The starting design is a 69-residue minibinder with four helices, set against bacterial S-ribosylhomocysteine lyase. All structures and binding effects described here are computational predictions, with no experimental measurements behind them.

Target sequence: MANVESFDLDHTKVQAPYVRLAGVKTTPRGDQISKYDLRLLQPNRGAIEPAALHTLEHLLAGYLRDHLQNVVDVSPMGCRTGLYLAVIGEPDEEGVLQAFEAALRDTATHDRPIPGVSELECGNYRDHDLQAARQYARDALTQGLKVQKTILLQR

Starting binder sequence: SDRDDDLRELFEELIDAIENGDFSPDDPAFNALFGDDPEDWFAFFSNDDAGSPERLLRFLRNLYDYFFS

Predicted complex (target, then binder):
């Protein structure tokens, strides 16, 4: 069974919202690729509704790319408390934090149609909630984001 | 370079295999590209949504574009 990185994190010792470096690998071409845990809600204290999370995914896919070079992927977490970001480049937690904050500000003020919402572009185009997504972005900004270091679960 | 051409070909073979429904974790192109620890790479691509060919394909297309476009 493959090792899933998030299973080694002590989720009781983190304080959301945050950016956390979740892994670094070297691609076949020799570039580094860094994966980040972009956490919006405190683990085990609730979950983002599927419609709101789907909207956050669509908005952040665009807005993170406005503030970061070489974004490879933005995807929601299965636990629905945040998203993963993958970026080509050496680790830069503070740079990602600033980009995430900027993208959350863009999300909180988004006043046009959600990008990529159509039968052609999206697998479930009716499952969106812009007002909730904007509220989650505002709430995270109000609480204040930080860089979170990984605290491994003691076994 | 010859190495870049070899990598592009392997990515194209892997992407084609996934698009055609022919992919398995034992795929020869996958192992050639990610061979040192293919299970860790599969977990990295899939995040906590293991077994999603759509996420793997999206990730691979994005890497392909970064490397070769």
């Amino acid at each position: 069974m493959a090792n899933v990185e998030s299973f080694d994190l002590d989720h009781t010792k983190v304080q959301a919202p945050y950016v956390r470096l979740a892994g670094v690998k070297t691609t076949p071409r020799g570039d580094q690729i860094s994966k980040y845990d972009l956490r919006l809600l405190q683990p085990n204290r609730g979950a983002i509704e599927p419609a709101a999370l789907h909207t956050l995914e669509h908005l952040l896919a665009g807005y993170l790319r406005d503030h970061l070079q070489n974004v490879v992927d933005v995807s929601p977490m299965g636990c629905r408390t945040g998203l993963y970001l993958a970026v080509i480049g050496e680790p830069d937690e503070e740079g990602v934090l600033q980009a995430f904050e900027a993208a959350l500000r863009d999300t909180a003020t988004h006043d046009r149609p959600i990008p990529g919402v159509s039968e052609l572009e999206c697998g479930n185009y009716r499952d969106h909630d812009l007002q909730a997504a904007r509220q989650y972005a505002r709430d995270a900004l109000t609480q204040g984001l930080k860089v979170q270091k990984t605290i491994l679960l003691q076994r | 370079s010859d190495r870049d051409d070899d990598l592009r070909e392997l990515f194209e073979e892997l992407i084609d295999a996934i698009e055609n429904g022919d992919f398995s974790p034992d795929d020869p192109a996958f192992n050639a590209l990610f061979g040192d620890d293919p299970e860790d790479w599969f977990a990295f691509f899939s995040n906590d949504d293991a077994g999603s060919p759509e996420r793997l394909l999206r990730f691979l297309r994005n890497l392909y574009d970064y490397f070769f476009s």

The binder's third and fourth helices lie across the target's strands. Binder Trp41, Phe44 and Phe59 gather around target Ile33, while binder Arg58 forms salt bridges with target Glu57 and Asp73. The first two helices and Phe67 meet the target loop carrying Pro28 and Arg29.

Each mutant is compared with the parent sequence, meaning the best design so far. Residues belong to the binder unless identified as the target's.

## Mutant 1

F11L with F59Y is expected to reduce affinity. Position 11 makes no lasting target contact in either form. In helix 4, Tyr59 keeps the contacts Phe59 has with target Val72, Asp73 and Ala86 but loses Ile33, and several contacts with target Pro28 disappear. A hydroxyl may suit this largely nonpolar patch poorly, although Leu11 could also matter through the binder's fold.

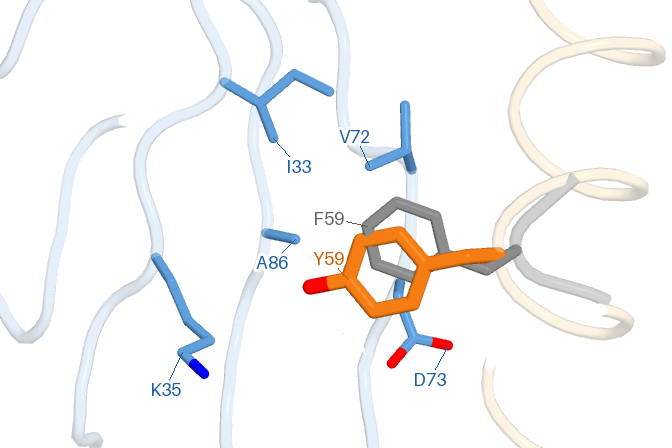
F59Y near target Ile33, Val72, Asp73 and Ala86, with the old side chain gray, the new one orange and target residues blue. Only one of the repeated predictions is pictured each time, with dashes for its possible hydrogen bonds; the text counts only contacts that most of the models share.

## Mutant 2

Together, F34Y, W41M, D48E and R55G are expected to reduce affinity sharply. In helix 3, the broad ring of Trp41 covers target Lys25, Thr26, Thr27 and Ile33, whereas methionine reaches only Lys25. Glu48 loses the hydrogen bond to the backbone of target Gly78, and Gly55 lets go of target Pro76. Tyr34 stays against target Pro28, so the other substitutions look like the likelier causes.

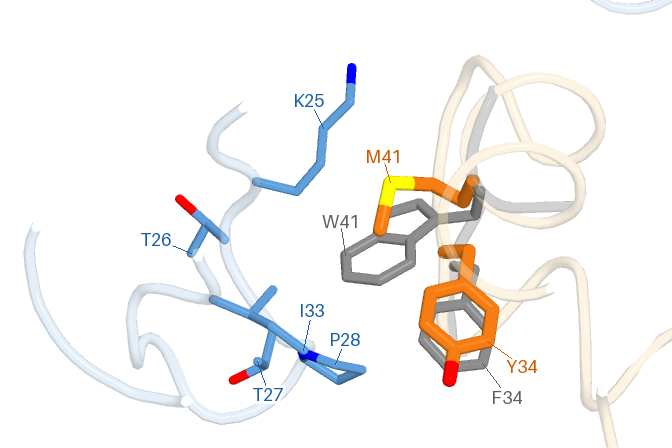
W41M and F34Y beside target Lys25, Thr26, Thr27, Pro28 and Ile33.

## Mutant 3

The combination of F11M, P25I, F34Y and F67Y is expected to enhance affinity. Near the end of helix 4, Phe67 rests against target Thr27 and Arg29. Tyrosine keeps a ring against Arg29 and hydrogen-bonds to target Thr27 and Asp31, a plausible benefit at this polar edge. Asp4 also gains a salt bridge with target Arg29.

Met11 and Ile25 have no steady target partners, and Tyr34 still meets target Pro28. The credit cannot be divided, and all four substitutions enter the parent sequence.

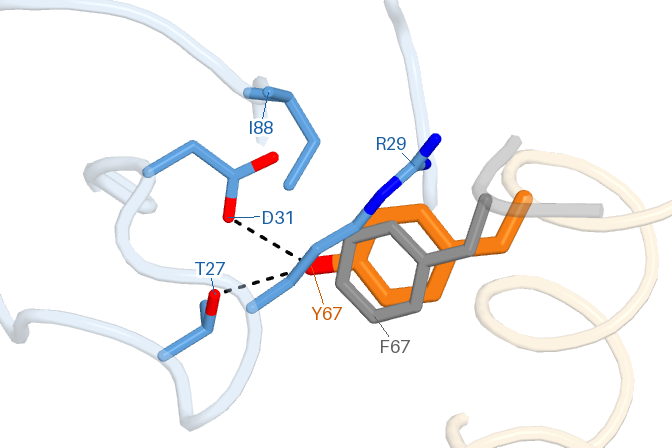
F67Y with target Thr27, Arg29, Asp31 and Ile88.

## Mutant 4

Lower affinity is expected from A32K, W41M, A43L and Y67L. Met41 again covers only target Lys25. Leu67 holds on to target Arg29 but has no hydroxyl to bond with Thr27 and Asp31. Leu43 gains a contact with target Val4, and Lys32 stays off the interface. Losing both aromatic rings probably outweighs anything gained.

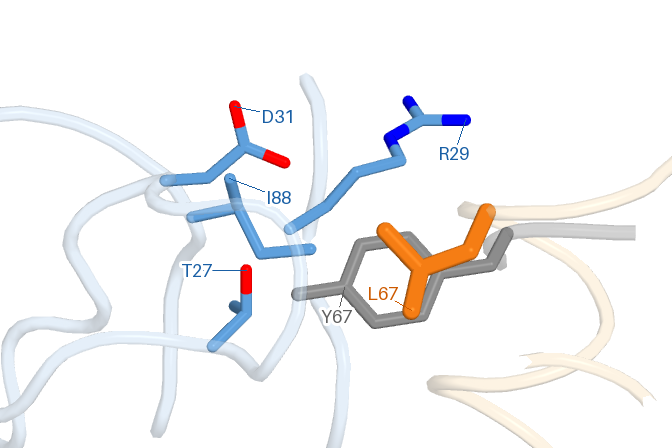
Y67L beside target Thr27, Arg29, Asp31 and Ile88.

## Mutant 5

R3W, D40L, N62V and Y67E are expected to leave affinity about the same. Trp3 loses the hydrogen bond to target Pro28, Leu40 trades a salt bridge with target Lys25 for contact with Asn3, and Val62 touches target Val72 without asparagine's hydrogen bonds. Glu67 still bonds to target Thr27 but brings a like charge close to Asp31.

New contacts from Leu7, Leu63 and Tyr66 may compensate, though the contacts do not fully explain the tie. The parent sequence stays.

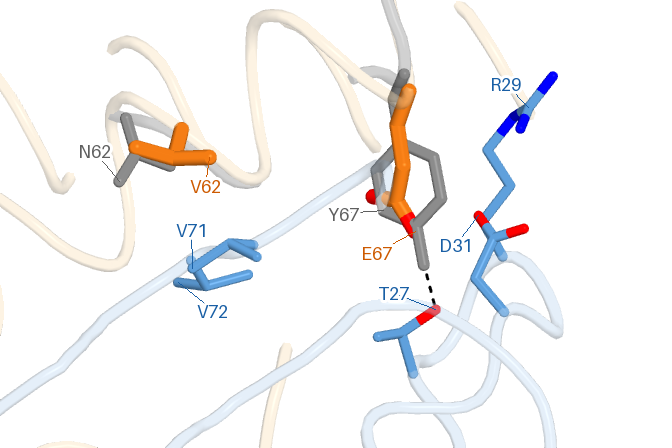
Y67E and N62V near target Thr27, Arg29, Asp31 and Val72, with the old binder laid onto the new pose.

## Mutant 6

Pairing D27N with A43L is expected to enhance affinity. In helix 3, Ala43 only grazes the target, while the longer leucine reaches Val4 near the target's N-terminus. That hydrophobic contact is the most visible explanation. Loop position 27 has no steady target contact, but removing a negative charge from this acidic binder could help too. Both substitutions are carried forward.

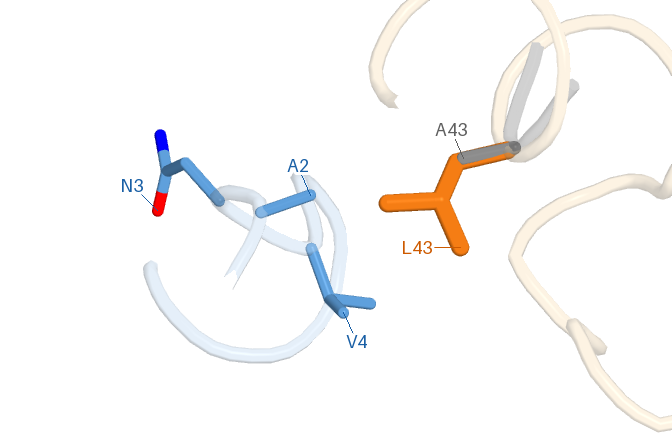
A43L next to target Ala2, Asn3 and Val4.

## Mutant 7

D48G and S69N are expected to reduce affinity. In the current parent, loop residue Asp48 lies against target Val4 and hydrogen-bonds to Ser6, at the price of sitting near the like-charged Glu5. Glycine removes the repulsion and the bonds alike. Position 69, the binder's last residue, has no stable contact either way, and which substitution drives the decline is unclear.

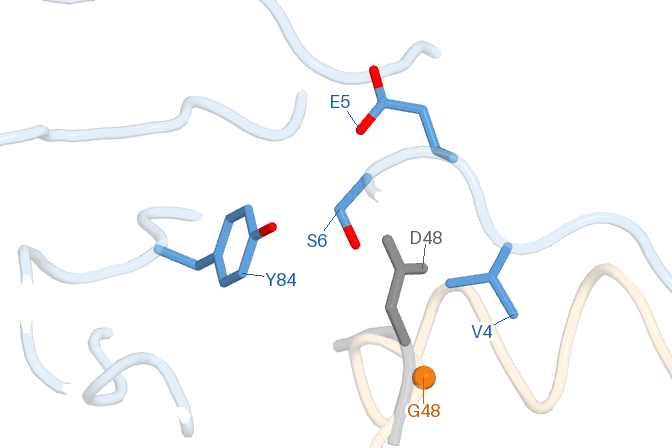
D48G beside target Val4, Glu5, Ser6 and Tyr84.

## Mutant 8

With F44N, N47L, R55N and L63E, affinity is expected to fall steeply, and the binder can no longer be placed reliably. In the parent, Phe44 lies over target Lys25, Ile33 and Lys35, Asn47 hydrogen-bonds to target Lys35, Arg55 bonds to the backbone of target Pro76, and Leu63 meets target Val72. Making two hydrophobic residues polar while altering two hydrogen-bonding ones probably disturbs too much at once.

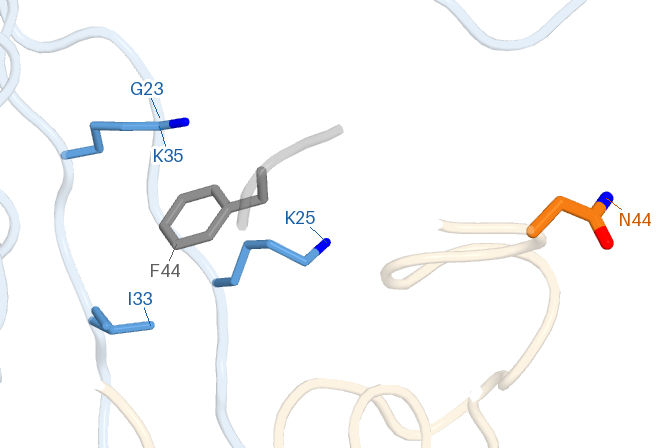
F44N near target Gly23, Lys25, Ile33 and Lys35, with the mutant laid onto the earlier design's pose.

## Mutant 9

A32K plus W41M is expected to reduce affinity. Position 32 in helix 2 remains off the interface, while Met41 gives up target Thr26, Thr27 and Ile33. Asn47 and Asp48 lose hydrogen bonds as well. Although Lys32 may have an indirect effect, this smaller set strengthens the inference that a flexible methionine cannot cover the strand as a flat indole ring does.

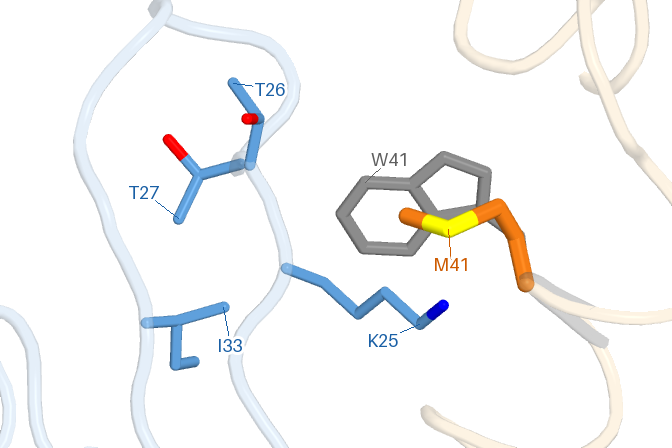
W41M against target Lys25, Thr26, Thr27 and Ile33.

## Mutant 10

A large drop in affinity is expected for L33M with N47E, and no dependable binding position emerges. The parent's Leu33 touches target Pro28, and its Asn47 sits against target Tyr84 while bonding to Lys35. Leucine to methionine is fairly conservative, which makes Glu47 the stronger suspect. It is longer than asparagine and adds a negative charge beside Asp48, not far from target Glu5.

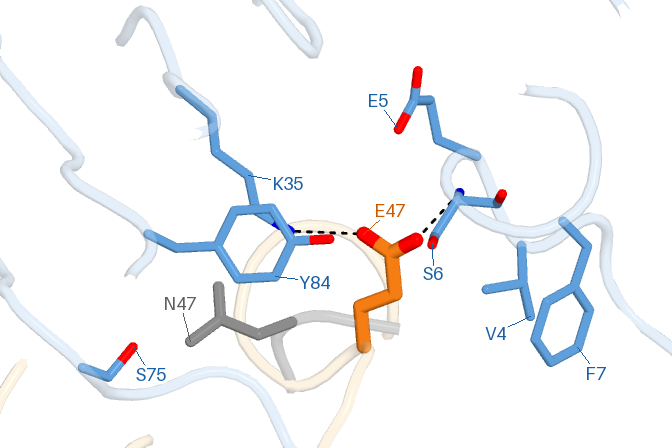
N47E among target Glu5, Ser6, Lys35, Ser75 and Tyr84.

## Mutant 11

R58Q and Y66L, both in helix 4, are expected to reduce affinity. Arg58 pairs with target Glu57 and Asp73 and hydrogen-bonds to Val74 and Ser75, whereas the shorter, neutral glutamine only brushes Asp73. Leu66 preserves contact with target Asn70, Val72 and Ile88 but loses tyrosine's hydrogen bond to Asn70. Both give up polar interactions, so either could contribute.

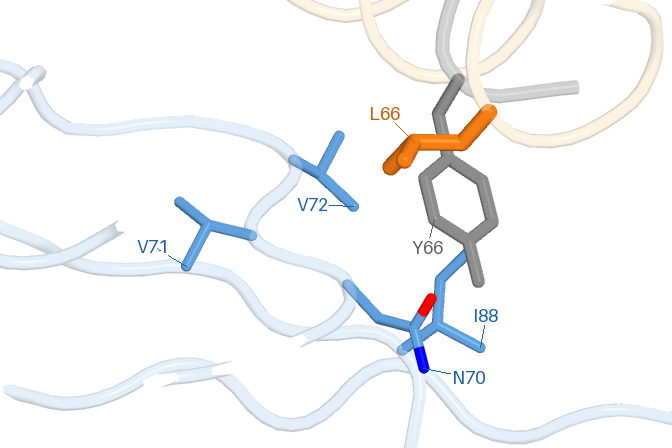
Y66L with target Asn70, Val71, Val72 and Ile88.

## Mutant 12

Combining R3Q, L33Q, F44I and R55M is expected to reduce affinity greatly, leaving the binder's placement uncertain. Gln33 puts a polar group where leucine meets target Pro28. Ile44 stays hydrophobic but lacks the flat ring that spans target Lys25, Ile33 and Lys35, and methionine cannot copy the side-chain hydrogen bonding of Arg55. Arg3 has only a glancing contact in this parent, so its replacement seems a less likely cause.

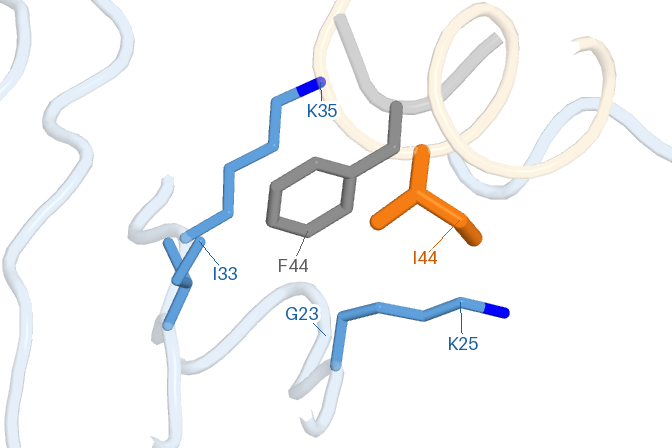
F44I beside target Gly23, Lys25, Ile33 and Lys35.

## Mutant 13

For M11F, L43F, R55N and Y67F, the expectation is much weaker affinity, with no trustworthy model of the complex. Phe67 lacks the hydroxyl that bonds to target Thr27 and Asp31. However, both it and Phe11 are present in the starting design, which does dock. Suspicion therefore leans toward the bulkier Phe43 beside target Val4, or Asn55, which may be too short to reach target Pro76.

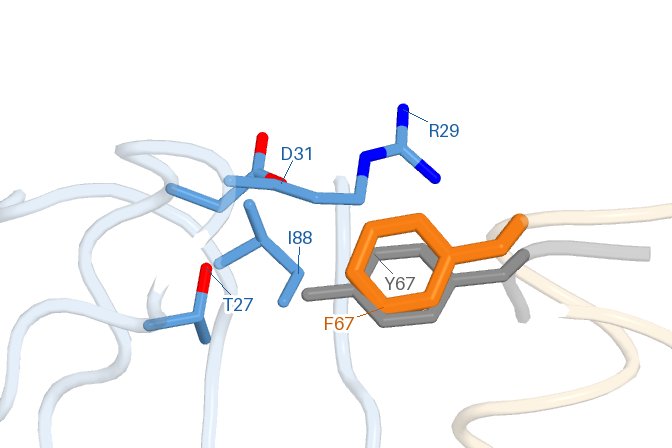
Y67F near target Thr27, Arg29, Asp31 and Ile88.

## Mutant 14

L7I, Y34F, F45M and D48G together are expected to enhance affinity. In helix 1, Ile7 touches both target Pro28 and Arg29, where leucine reaches only Arg29. Phe34 keeps its place against target Pro28, and position 45 has no steady target contact. Gly48 sheds both the bonds to target Ser6 and the repulsion from Glu5, while Asn47 gains a bond to target Ser75.

Because D48G also appears in the less favorable mutant 7, its effect may depend on context or be outweighed by its companions. All four substitutions join the parent sequence.

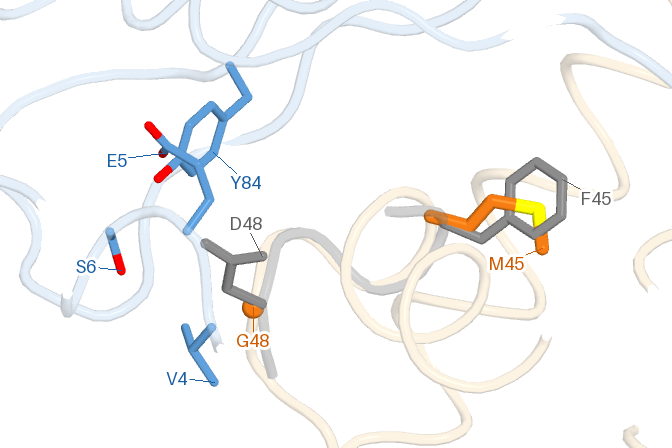
D48G and F45M, shown with target Val4, Glu5, Ser6 and Tyr84.

## Mutant 15

Affinity is expected to drop markedly with R3L, D37G, L43Y and Y67L. Leu3 loses the hydrogen bond to the backbone of target Pro28, and Leu67 loses those to target Thr27 and Asp31, so the binder probably holds this loop region less well from both sides. Tyr43 keeps target Val4 but not Ala2. Gly37 removes only a marginal contact with target Lys25, though Asp40 also loses its salt bridge there.

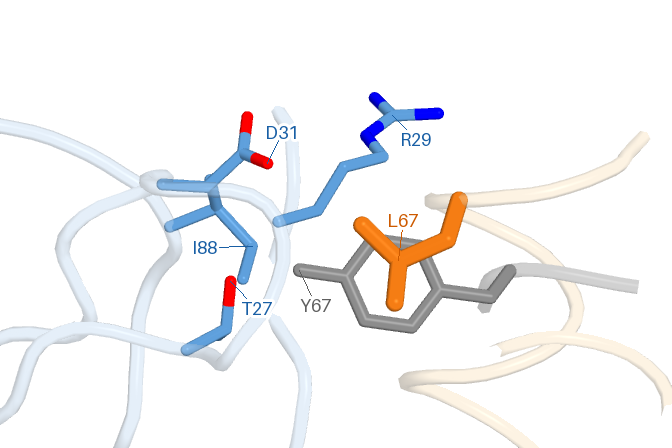
Y67L alongside target Thr27, Arg29, Asp31 and Ile88.

## Mutant 16

F34L, E39Q, L43F and F68I are expected to reduce affinity substantially. Leu34 scarcely reaches target Pro28, and Ile7 and Leu33 lose that proline too. At the target's N-terminus, Gln39 draws back from Ala2, and Phe43 touches Ala2 but misses Val4. Ile68 drops a faint contact with target Arg29. The decline probably reflects looser packing at both sites.

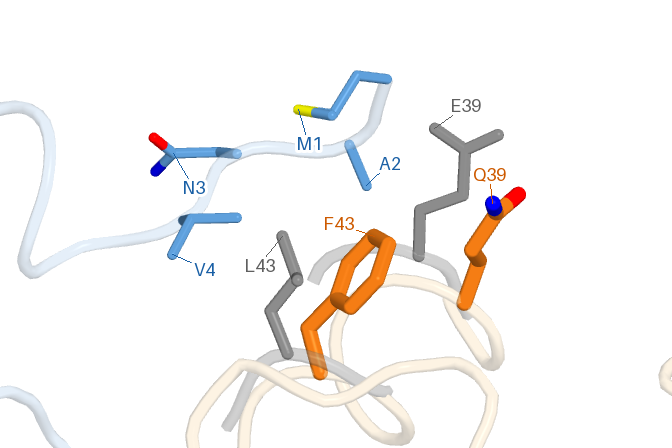
L43F and E39Q beside target Met1, Ala2, Asn3 and Val4.

## Mutant 17

A severe reduction in affinity is expected when R3Q, F34Y, L43M and F44A are combined. Phe44 spans target Gly23, Lys25, Ile33 and Lys35, but alanine retains only Lys25, probably leaving a gap in the middle of the interface. Gln3 loses the bond to target Pro28, and Met43 keeps target Val4 without Ala2. Tyr34 still meets target Pro28, as it does in earlier parents.

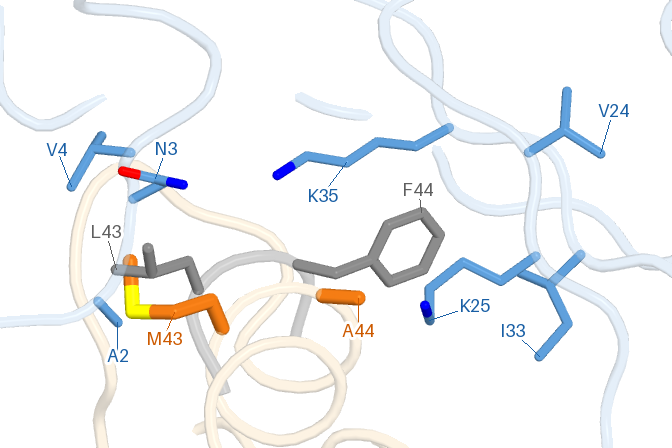
F44A and L43M with target Ala2, Val4, Lys25, Ile33 and Lys35.

## Mutant 18

D2A with N20A is expected to make no appreciable difference to affinity. Neither position, one at the binder's N-terminus and the other in helix 1, has a steady target contact before or after. That fits an unchanged interface, and the parent sequence is retained.

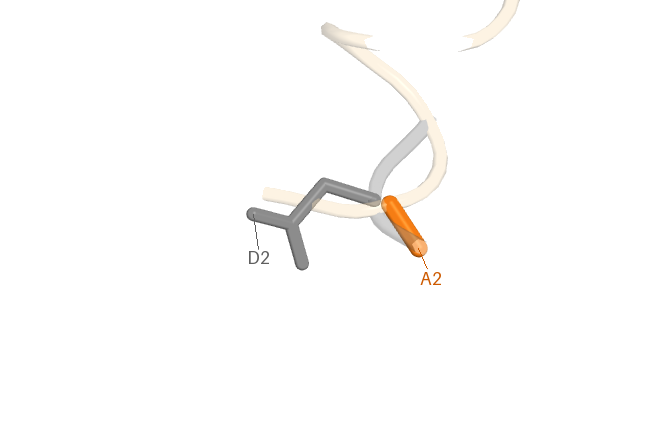
D2A, with no target residue close enough to be drawn.

## Mutant 19

The set W41M, R55G, Y64S and Y67L is expected to reduce affinity heavily. Met41 loses target Thr26 and Thr27, Gly55 loses the bond to target Pro76, and Leu67 retains only target Arg29. Arg58 also parts from target Glu57. Position 64 makes no steady target contact, but serine there and glycine at 55 could both destabilize helix 4.

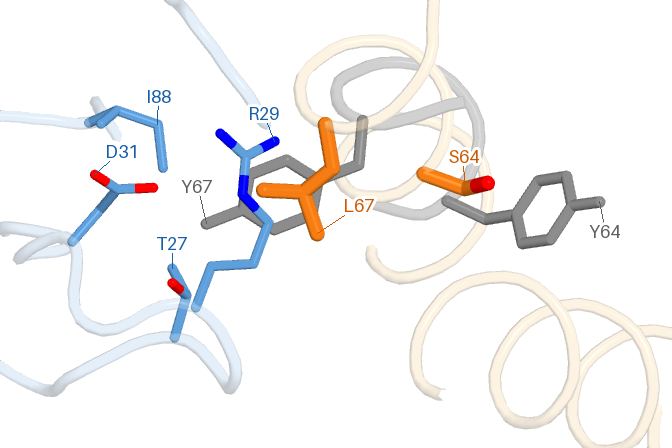
Y67L and Y64S, shown with target Thr27, Arg29, Asp31 and Ile88.

## The resulting design

The best design overall is mutant 14, which has a confidently modelled interface and is expected to bind far better than the starting design. It carries L7I, F11M, P25I, D27N, A43L, F45M, D48G and F67Y, with position 34 back at its original phenylalanine.

Final binder sequence: SDRDDDIRELMEELIDAIENGDFSIDNPAFNALFGDDPEDWFLFMSNGDAGSPERLLRFLRNLYDYYFS

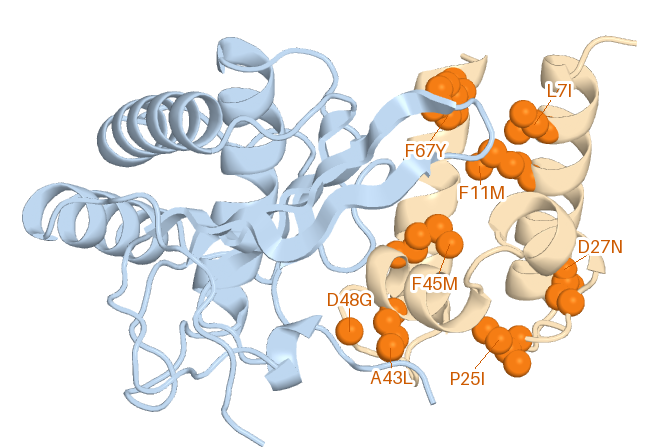
The whole final complex, with the target pale blue, the binder pale orange and side chains that differ from the start as orange spheres.

## What the target wants

Since every mutant combines substitutions, preferences at single positions are inferences. The predictions favor broad aromatic side chains over the target's strands: Trp41 along target Lys25 to Thr27, Phe44 between target Gly23 and Lys35, and Phe59 against target Ile33 and Ala86. Around these, they favor leucine at 43 for target Ala2 and Val4, and Ile7, Leu33 and an aromatic residue at 34 around target Pro28.

Among polar contacts, the predictions favor Arg58 facing target Glu57 and Asp73, Arg55 reaching the backbone of target Pro76, and a small neutral Asn47 by target Ser75 and Tyr84. Tyrosines suit the end of helix 4, where Tyr66 bonds to target Asn70 and Tyr67 to target Thr27 and Asp31. Glutamate at 67 is tolerated in one combination, whereas leucine appears only in mutants predicted to be weaker.

The predictions argue against shrinking the side chains at 41 or 44, placing an aromatic ring at 43, replacing the arginines at 55 or 58, and putting leucine or glutamate at 47. Positions 2 and 20 appear to accept alanine with little consequence.